# Shaping a minibinder against the helices of CsoR

A phenylalanine, with a leucine one helical turn before it and a valine one turn after, marks a hydrophobic strip on CsoR, the bacterial copper-sensing transcriptional repressor. This strip and its charged borders are the target site for an 82-residue minibinder. All structures and binding effects described here come from computation rather than measurement.

Target sequence: MNSLCELDKKELTNRLKRIEGQVRGIQRMIDEEKYCVDILNQINAIQGGLKKVSLKIFDKHVHGCVQRAVKNEQGDEIIDELMNVVEKFTK

Starting binder sequence: SEEVEEKIRELEEALEEAEEVAEESGGSSFSDEEKEEALRTARSLARIARIVARKYAPKKALRFVDVAIEFVEYIMELFLNQ

Predicted structure:
């Protein structure tokens, strides 16, 4: 499981680097006075990419919490943490 | 407790609905793999809900189940948005 976390780390970082490039692209579109609807569509695409990154990080964290909770290792603290994380994630 | 068991049934029904939504949302921006990953997480929360119901006070169990239901509803909204 730990090796999967490191593989996901590189994937997540690369995805975030792509999103960073998309944000810089928006800056250029504004400087070039591109049509505002085109800019809004790019913002929507960035938001979608960020939602996928966020969900993948959350899923990995929950999976780890579930494994430890099933083994009863620090069960109370893990359950409390899990509830807090899910509440913040889902609002 | 009866209240906890009723909430767990509500969670399980929500999860079944999420499975159907995932199958029916072919136009979603989420791939089949991404939807399955989220569903696997939701199934894990439901499994933990039954453990929490057996091991912990009803108040904590109810809160956990409510939180799990919120997650299931959240991912269904993601699957339905394009």
């Amino acid at each position: 499981m730990n090796s999967l976390c490191e593989l996901d780390k590189k994937e997540l970082t690369n995805r975030l680097k792509r999103i960073e490039g998309q944000v810089r692209g928006i800056q250029r579109m504004i400087d070039e006075e591109k049509y505002c609807v085109d800019i809004l569509n790019q913002i929507n695409a960035i938001q979608g990419g960020l939602k996928k990154v966020s969900l993948k990080i959350f899923d990995k964290h929950v999976h780890g919490c579930v494994q430890r909770a099933v083994k009863n290792e620090q069960g109370d603290e893990i359950i409390d943490e899990l509830m807090n994380v899910v509440e913040k994630f889902t609002k | 407790s009866e209240e906890v068991e009723e909430k767990i049934r509500e969670l399980e029904e929500a999860l079944e609905e999420a499975e159907e939504v995932a199958e029916e949302s072919g136009g979603s921006s989420f791939s089949d793999e991404e939807k399955e990953e989220a569903l696997r997480t939701a199934r894990s929360l439901a499994r933990i809900a039954r453990i929490v119901a057996r091991k912990y006070a009803p108040k904590k169990a109810l809160r956990f189940v409510d939180v799990a239901i919120e997650f299931v509803e959240y991912i269904m909204e993601l699957f339905l948005n394009q």

The binder lays helices 2 and 3 along the strip, which includes target Leu55, Phe58, Val62, Ile79 and Val86. Each trial mutates the incumbent, meaning the best design so far. Target residues are always labelled as such, and all others belong to the binder.

## The hydrophobic strip and its borders

Trial 1 combines Glu34Arg and Leu45Phe in helix 2, and the predicted verdict is a large loss. In the incumbent, Glu34 forms a salt bridge with target Lys52, and Leu45 rests on target Val62. The variant cannot be placed reliably, so its contacts are unknown. Arginine would plausibly repel the lysine, but the bulkier phenylalanine may share the blame.

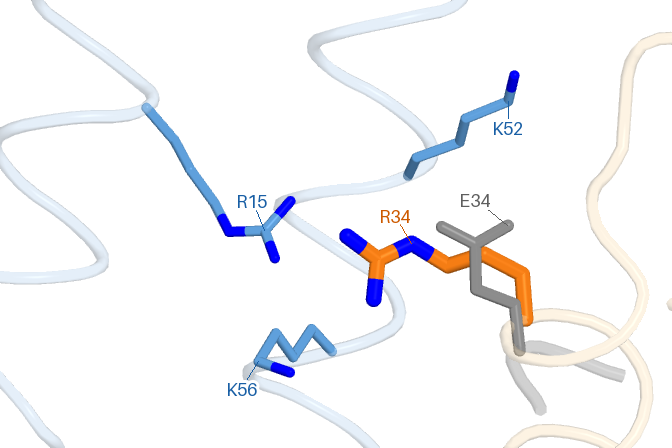
Glu34Arg is shown with the old side chain in gray, the new one in orange, and target Arg15, Lys52 and Lys56 in blue. The close-ups each come from a single predicted structure, whose polar contacts are dashed; a bond that most other predictions lack is treated as absent in the text.

Trial 2 makes Phe71Trp in helix 3, and predicted affinity increases. Phenylalanine touches target Leu55, Phe58 and Val86, while tryptophan touches these and target Phe89. Elsewhere, Tyr56 gains a hydrogen bond to the backbone of target Gly75, and Thr41 stops packing against target Asp59. The larger ring probably covers the hydrophobic patch more fully. Phe71Trp is carried forward.

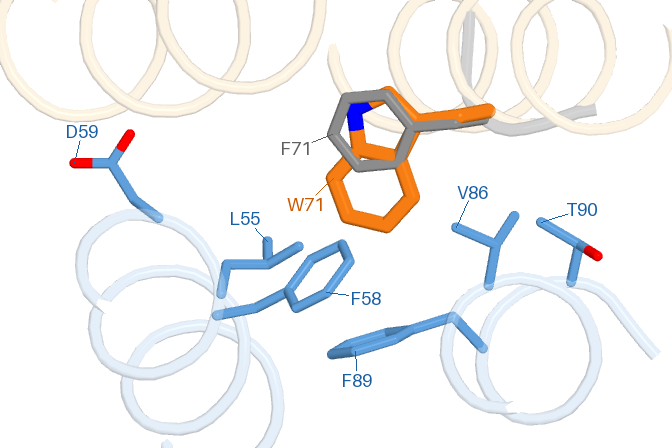
Phe71Trp is shown among target Leu55, Phe58, Val86 and Phe89.

Trial 3 pairs Ile51Trp in helix 2 with Leu78Trp in helix 3, and modelled affinity is lower than the incumbent's. Position 51 keeps target Ala69 but trades target Val70 for target Ile79. Position 78 keeps target Lys51 and adds target Leu55. Meanwhile, Leu45 and Ile48 lose target Val62 and Cys65, respectively, suggesting that one or both large rings unsettle the packing of helix 2. Neither is kept.

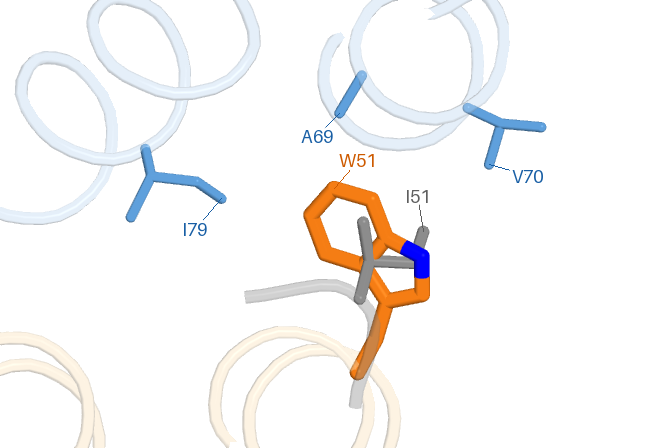
Ile51Trp is shown beside target Ala69, Val70 and Ile79.

## Salt bridges beside the strip

Trial 4 introduces Glu37Asp in helix 2, and computationally the variant binds better than the incumbent. The shorter acid retains the salt bridge with target Lys56 and now packs against it too, although it lies near the like charge of target Asp59. Arg40 gains packing against that aspartate, while Thr41 loses its hydrogen bond to it and Leu45 slips off target Val62. A shorter reach may let the charged groups here sit more snugly. Glu37Asp joins the incumbent.

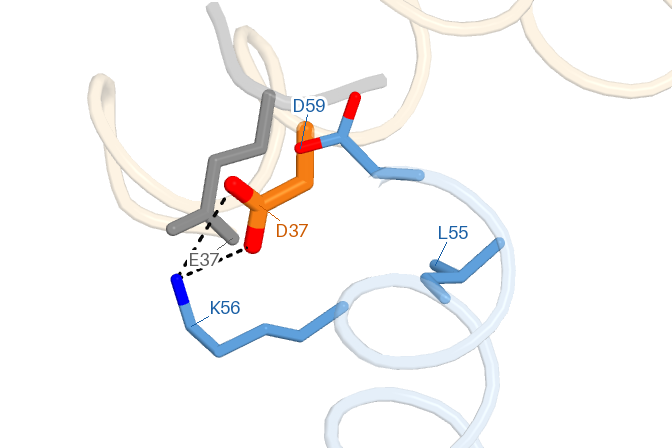
Glu37Asp is shown with target Leu55, Lys56 and Asp59.

Trial 5 enters Lys60Asn in helix 3, and the prediction is a severely impaired binder. Lysine forms salt bridges with target Asp76 and Asp80. Asparagine still leans on target Ile79, but replaces those bridges with a hydrogen bond to target Asp76. A neutral amide is probably a poor substitute for a positive charge beside this acidic pair, and the binder keeps Lys60.

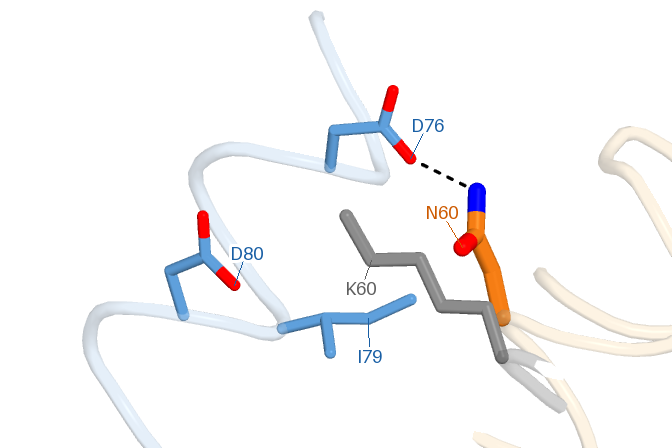
Lys60Asn is shown with target Asp76, Ile79 and Asp80.

## The centre and the charged rim

Trial 6 sets Leu45Tyr against the incumbent, and of the two, the incumbent is the better predicted binder. Leucine only grazes target Val62, Leu82 and Val86. Tyrosine packs against these and target Phe58, and hydrogen-bonds to the backbone of target Leu82. However, Ser44, Ile48 and Ile51 lose target Val62, Cys65 and Ala69, respectively. The ring may act as a wedge, gaining contacts at its neighbours' expense.

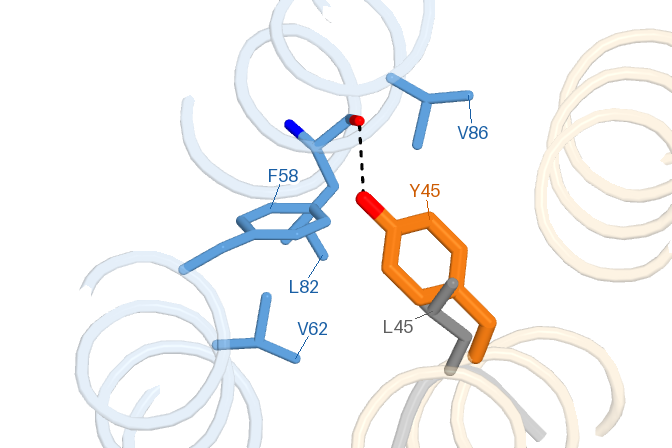
Leu45Tyr is shown among target Phe58, Val62, Leu82 and Val86.

Trial 7 tests Glu33Gln with Glu34Gln in helix 2, and the computed verdict is a large loss. Gln33 sheds a like-charge approach to target Glu11 but finds no stable partner. Gln34 still touches target Lys52 without the salt bridge, and Phe30 loses its contact with that lysine. Losing the bridge is a likely cause, consistent with trial 1, although neither trial isolates position 34.

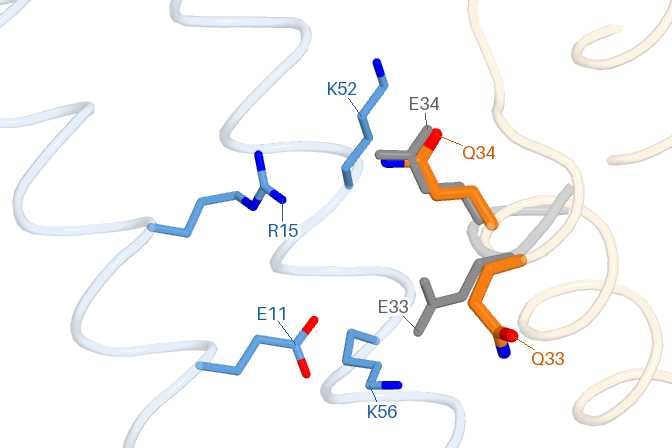
Glu33Gln and Glu34Gln are shown with target Glu11, Arg15, Lys52 and Lys56.

Trial 8 makes Glu70Phe in helix 3, and expected affinity decreases sharply. Glutamate pairs with target Lys91, whereas phenylalanine makes no lasting contact. Asp37, Arg40 and Ser44 also lose packing, though Thr41, Val67 and Trp71 gain contacts. The mutation appears to give up a useful charge pair for a ring with nowhere to bury itself, so Glu70 stays.

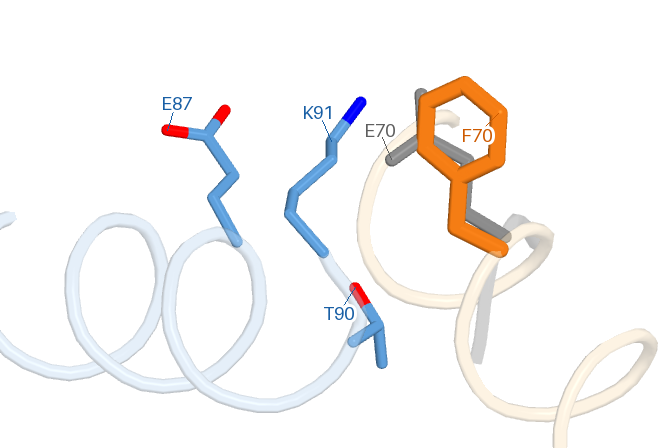
Glu70Phe is shown near target Glu87, Thr90 and Lys91.

## Helix 2 and the aromatic patch

Trial 9 combines Glu33Tyr and Thr41Lys, and predicted affinity is far lower than the incumbent's. Tyr33 removes the like charge near target Glu11 but holds on to nothing. Thr41 rests on target Phe58, whereas Lys41 lies against target Asp59 and His63, with a backbone hydrogen bond to the histidine. Asp37 loses its packing and salt bridge with target Lys56. Helix 2 seems to be displaced, though this pair alone cannot show which mutation is responsible.

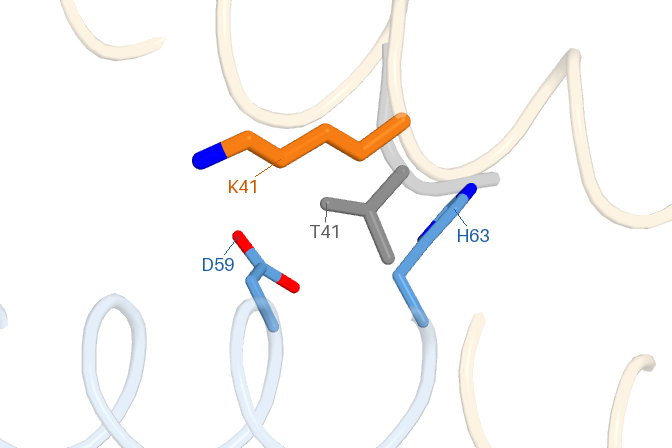
Thr41Lys is shown with target Asp59 and His63, with the old binder laid onto the new pose.

Trial 10 introduces Arg47Thr in helix 2, and computationally the variant binds comparably to the incumbent. Both side chains merely brush target Val66, which probably explains why the change in size and charge matters so little. The incumbent keeps Arg47.

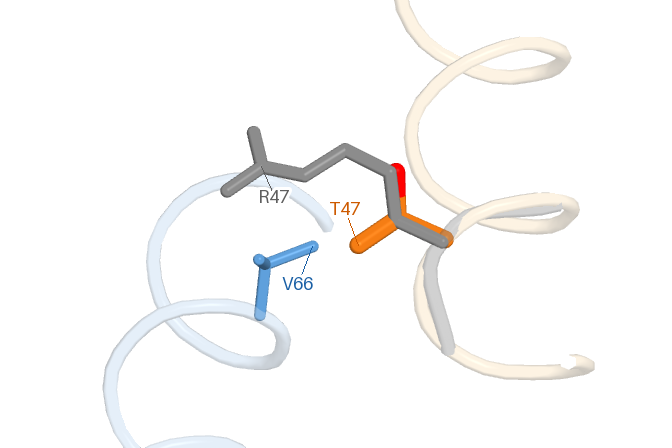
Arg47Thr is shown beside target Val66.

Trial 11 enters the reversion Trp71Phe, and the prediction is an impaired binder. This time phenylalanine reaches the same partners as tryptophan, including target Phe89, so that contact alone cannot explain trial 2. Elsewhere, Asp37 stops packing against target Lys56, and a hydrogen bond from Lys55 to target Asn72 gives way to one from Thr41 to target Asp59. Tryptophan stays, and its advantage plausibly lies in how much surface it covers.

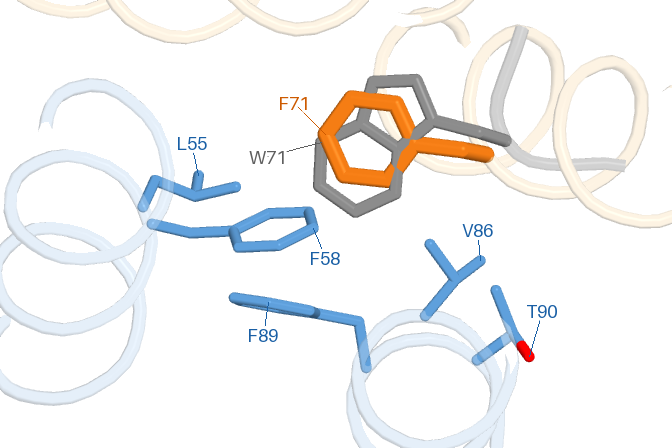
Trp71Phe is shown among target Leu55, Phe58, Val86 and Phe89.

Trial 12 tests Thr41Lys alone, and the incumbent is by far the better predicted binder. Position 41 again leaves target Phe58 for target Asp59 and His63, and Asp37 again loses its bridge to target Lys56. This mutation is therefore enough to cause a large loss without Glu33Tyr. Placing a lysine near an acid need not help if it disturbs established pairings.

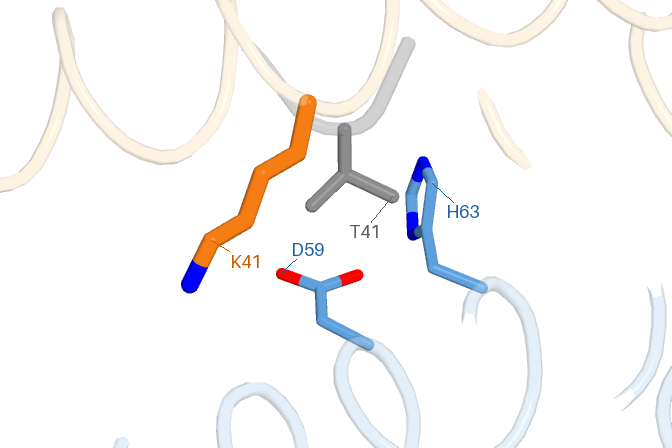
Thr41Lys is shown near target Asp59 and His63, with the old binder superimposed on the new pose.

Trial 13 pairs Phe30Tyr, in the loop before helix 2, with Ser44Asn in the helix itself, and the predicted verdict is a gain. Tyrosine preserves the ring's contacts with target Lys52 and Leu55. Position 44 moves from target Val62 to target Val66, and Leu45 regains target Val62. Helix 2 may be better seated, but neither mutation can be credited separately. Both are carried forward.

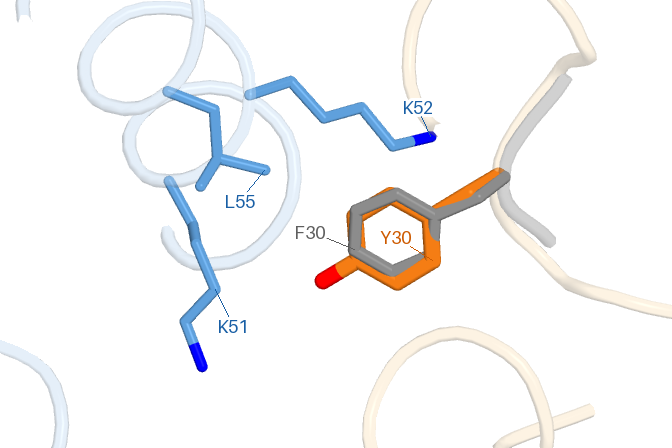
Phe30Tyr is shown with target Lys51, Lys52 and Leu55.

Trial 14 makes Thr41Met, and modelled affinity falls steeply. Methionine keeps target Phe58 and adds target Val62, while Val67 picks up target Glu87, so the contacts do not explain the loss. Since lysine also fares badly, this position may have room only for a short side chain. Thr41 stays.

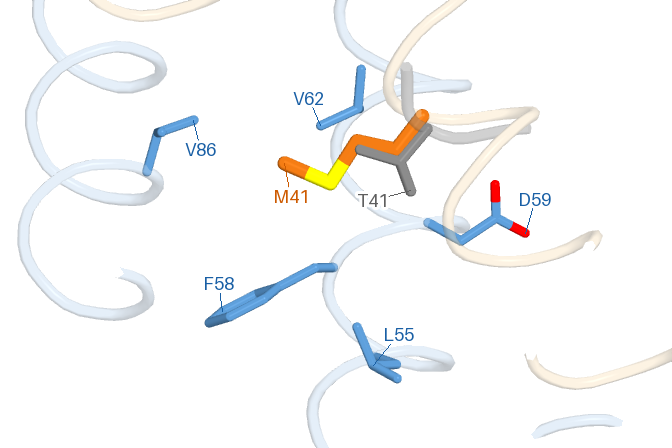
Thr41Met is shown with target Phe58, Asp59 and Val62.

## Helix 3 and the flanking residues

Trial 15 combines Val67Ile and Trp71Ile, and computed affinity is far lower than the incumbent's. In the incumbent, Val67 sits against target Met83 and Val86, one turn from where Trp71 covers the aromatic patch. The variant yields no dependable bound structure. Removing the ring is a plausible cause, though crowding at position 67 cannot be excluded.

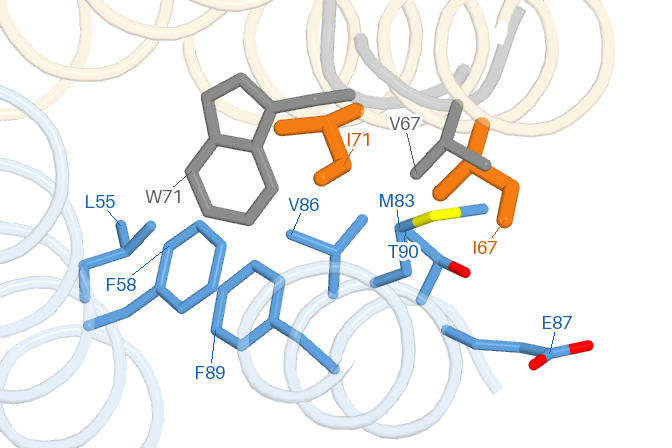
Val67Ile and Trp71Ile are shown with target Phe58, Met83, Val86 and Phe89.

Trial 16 introduces Arg40Tyr in helix 2, and computationally the variant binds less well than the incumbent. Arginine lies against target Asp59 and forms a salt bridge with it, despite the nearby positive charge of target Lys60. Tyrosine instead hydrogen-bonds to target His63. Thr41 gains a hydrogen bond to target Asp59, while Tyr30 and Asp37 lose some packing. The new hydrogen bonds apparently do not make up for the lost bridge and packing.

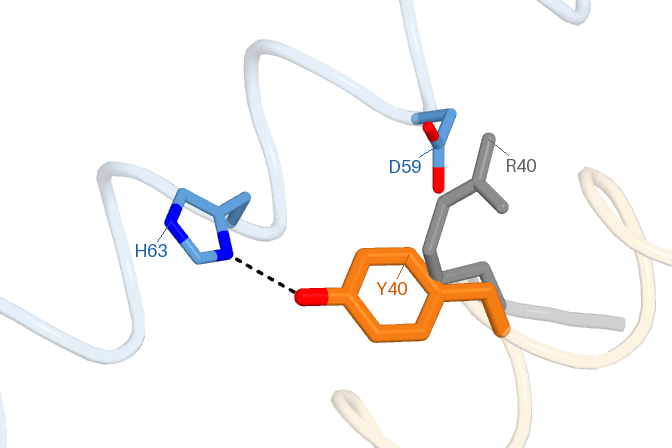
Arg40Tyr is shown with target Asp59 and His63.

Trial 17 enters Lys55Tyr in helix 2 with Leu78Gln in helix 3, and the prediction is a weaker binder. Lys55 skims target Ala69, Val70 and Asn72, whereas tyrosine has no consistent partner. Position 78 swaps packing against target Lys51 for a hydrogen bond to it. Helix 2 rearranges its contacts, while Ser29 loses its backbone hydrogen bond to target Lys52 and Tyr30 leaves target Leu55. A loosened loop may contribute, and either mutation could be responsible. Neither is kept.

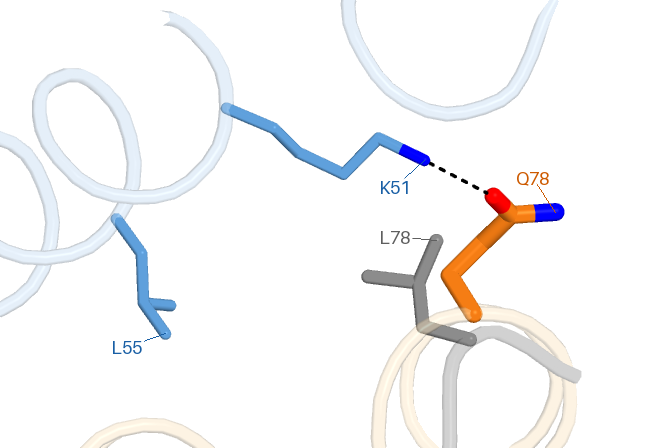
Leu78Gln is shown beside target Lys51 and Leu55.

Trial 18 sets Trp71Val against the incumbent, and the incumbent is predicted to bind much better. Valine touches only target Val86, giving up target Leu55, Phe58 and Phe89. Glu33 also loses a salt bridge with target Lys56, and new contacts from Thr41, Ile48 and Leu78 do not compensate. A small branched side chain seems unable to span this patch, in keeping with the other variants at position 71.

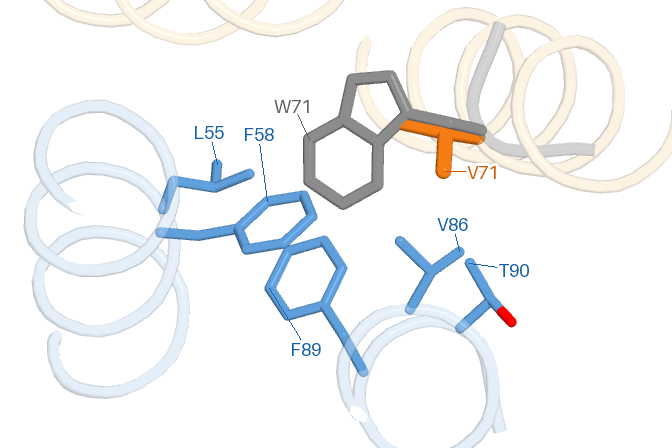
Trp71Val is shown among target Leu55, Phe58, Val86 and Phe89.

## The whole interface

The best design is the incumbent from trial 13, carrying Phe30Tyr, Glu37Asp, Ser44Asn and Phe71Trp. It is predicted to bind far better than the start, and its interface is modelled with confidence.

Final binder sequence: SEEVEEKIRELEEALEEAEEVAEESGGSSYSDEEKEDALRTARNLARIARIVARKYAPKKALRFVDVAIEWVEYIMELFLNQ

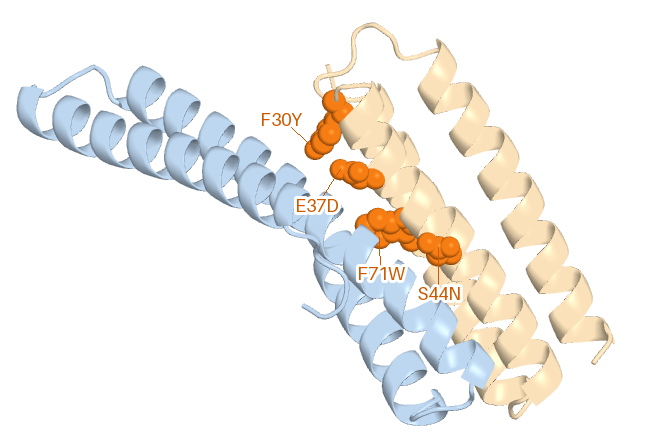
The final complex is shown with the target in pale blue, the binder in pale orange, and the side chains that differ from the start as orange spheres.

The predictions favor a large aromatic at position 71, over target Leu55, Phe58, Val86 and Phe89, where tryptophan outperforms phenylalanine and far outperforms valine. Ile48, Ile51, Val52, Phe64, Val67 and Tyr74 extend the hydrophobic face, though none is tested alone. In the middle of helix 2, more compact side chains are preferred, with threonine ahead of lysine or methionine at 41 and leucine ahead of tyrosine at 45. Tyr30 and Asn44 are favored as a pair, while position 47 tolerates threonine.

Around that face, the predictions favor complementary charges: a short acid at 37 for target Lys56, arginine at 40 for target Asp59, lysine at 60 for target Asp76 and Asp80, glutamate at 70 for target Lys91, and probably glutamate at 34 for target Lys52. They argue against neutralizing these charges, shrinking the ring at 71, or adding bulk at 41 and 45, even when the larger side chain touches more of the target.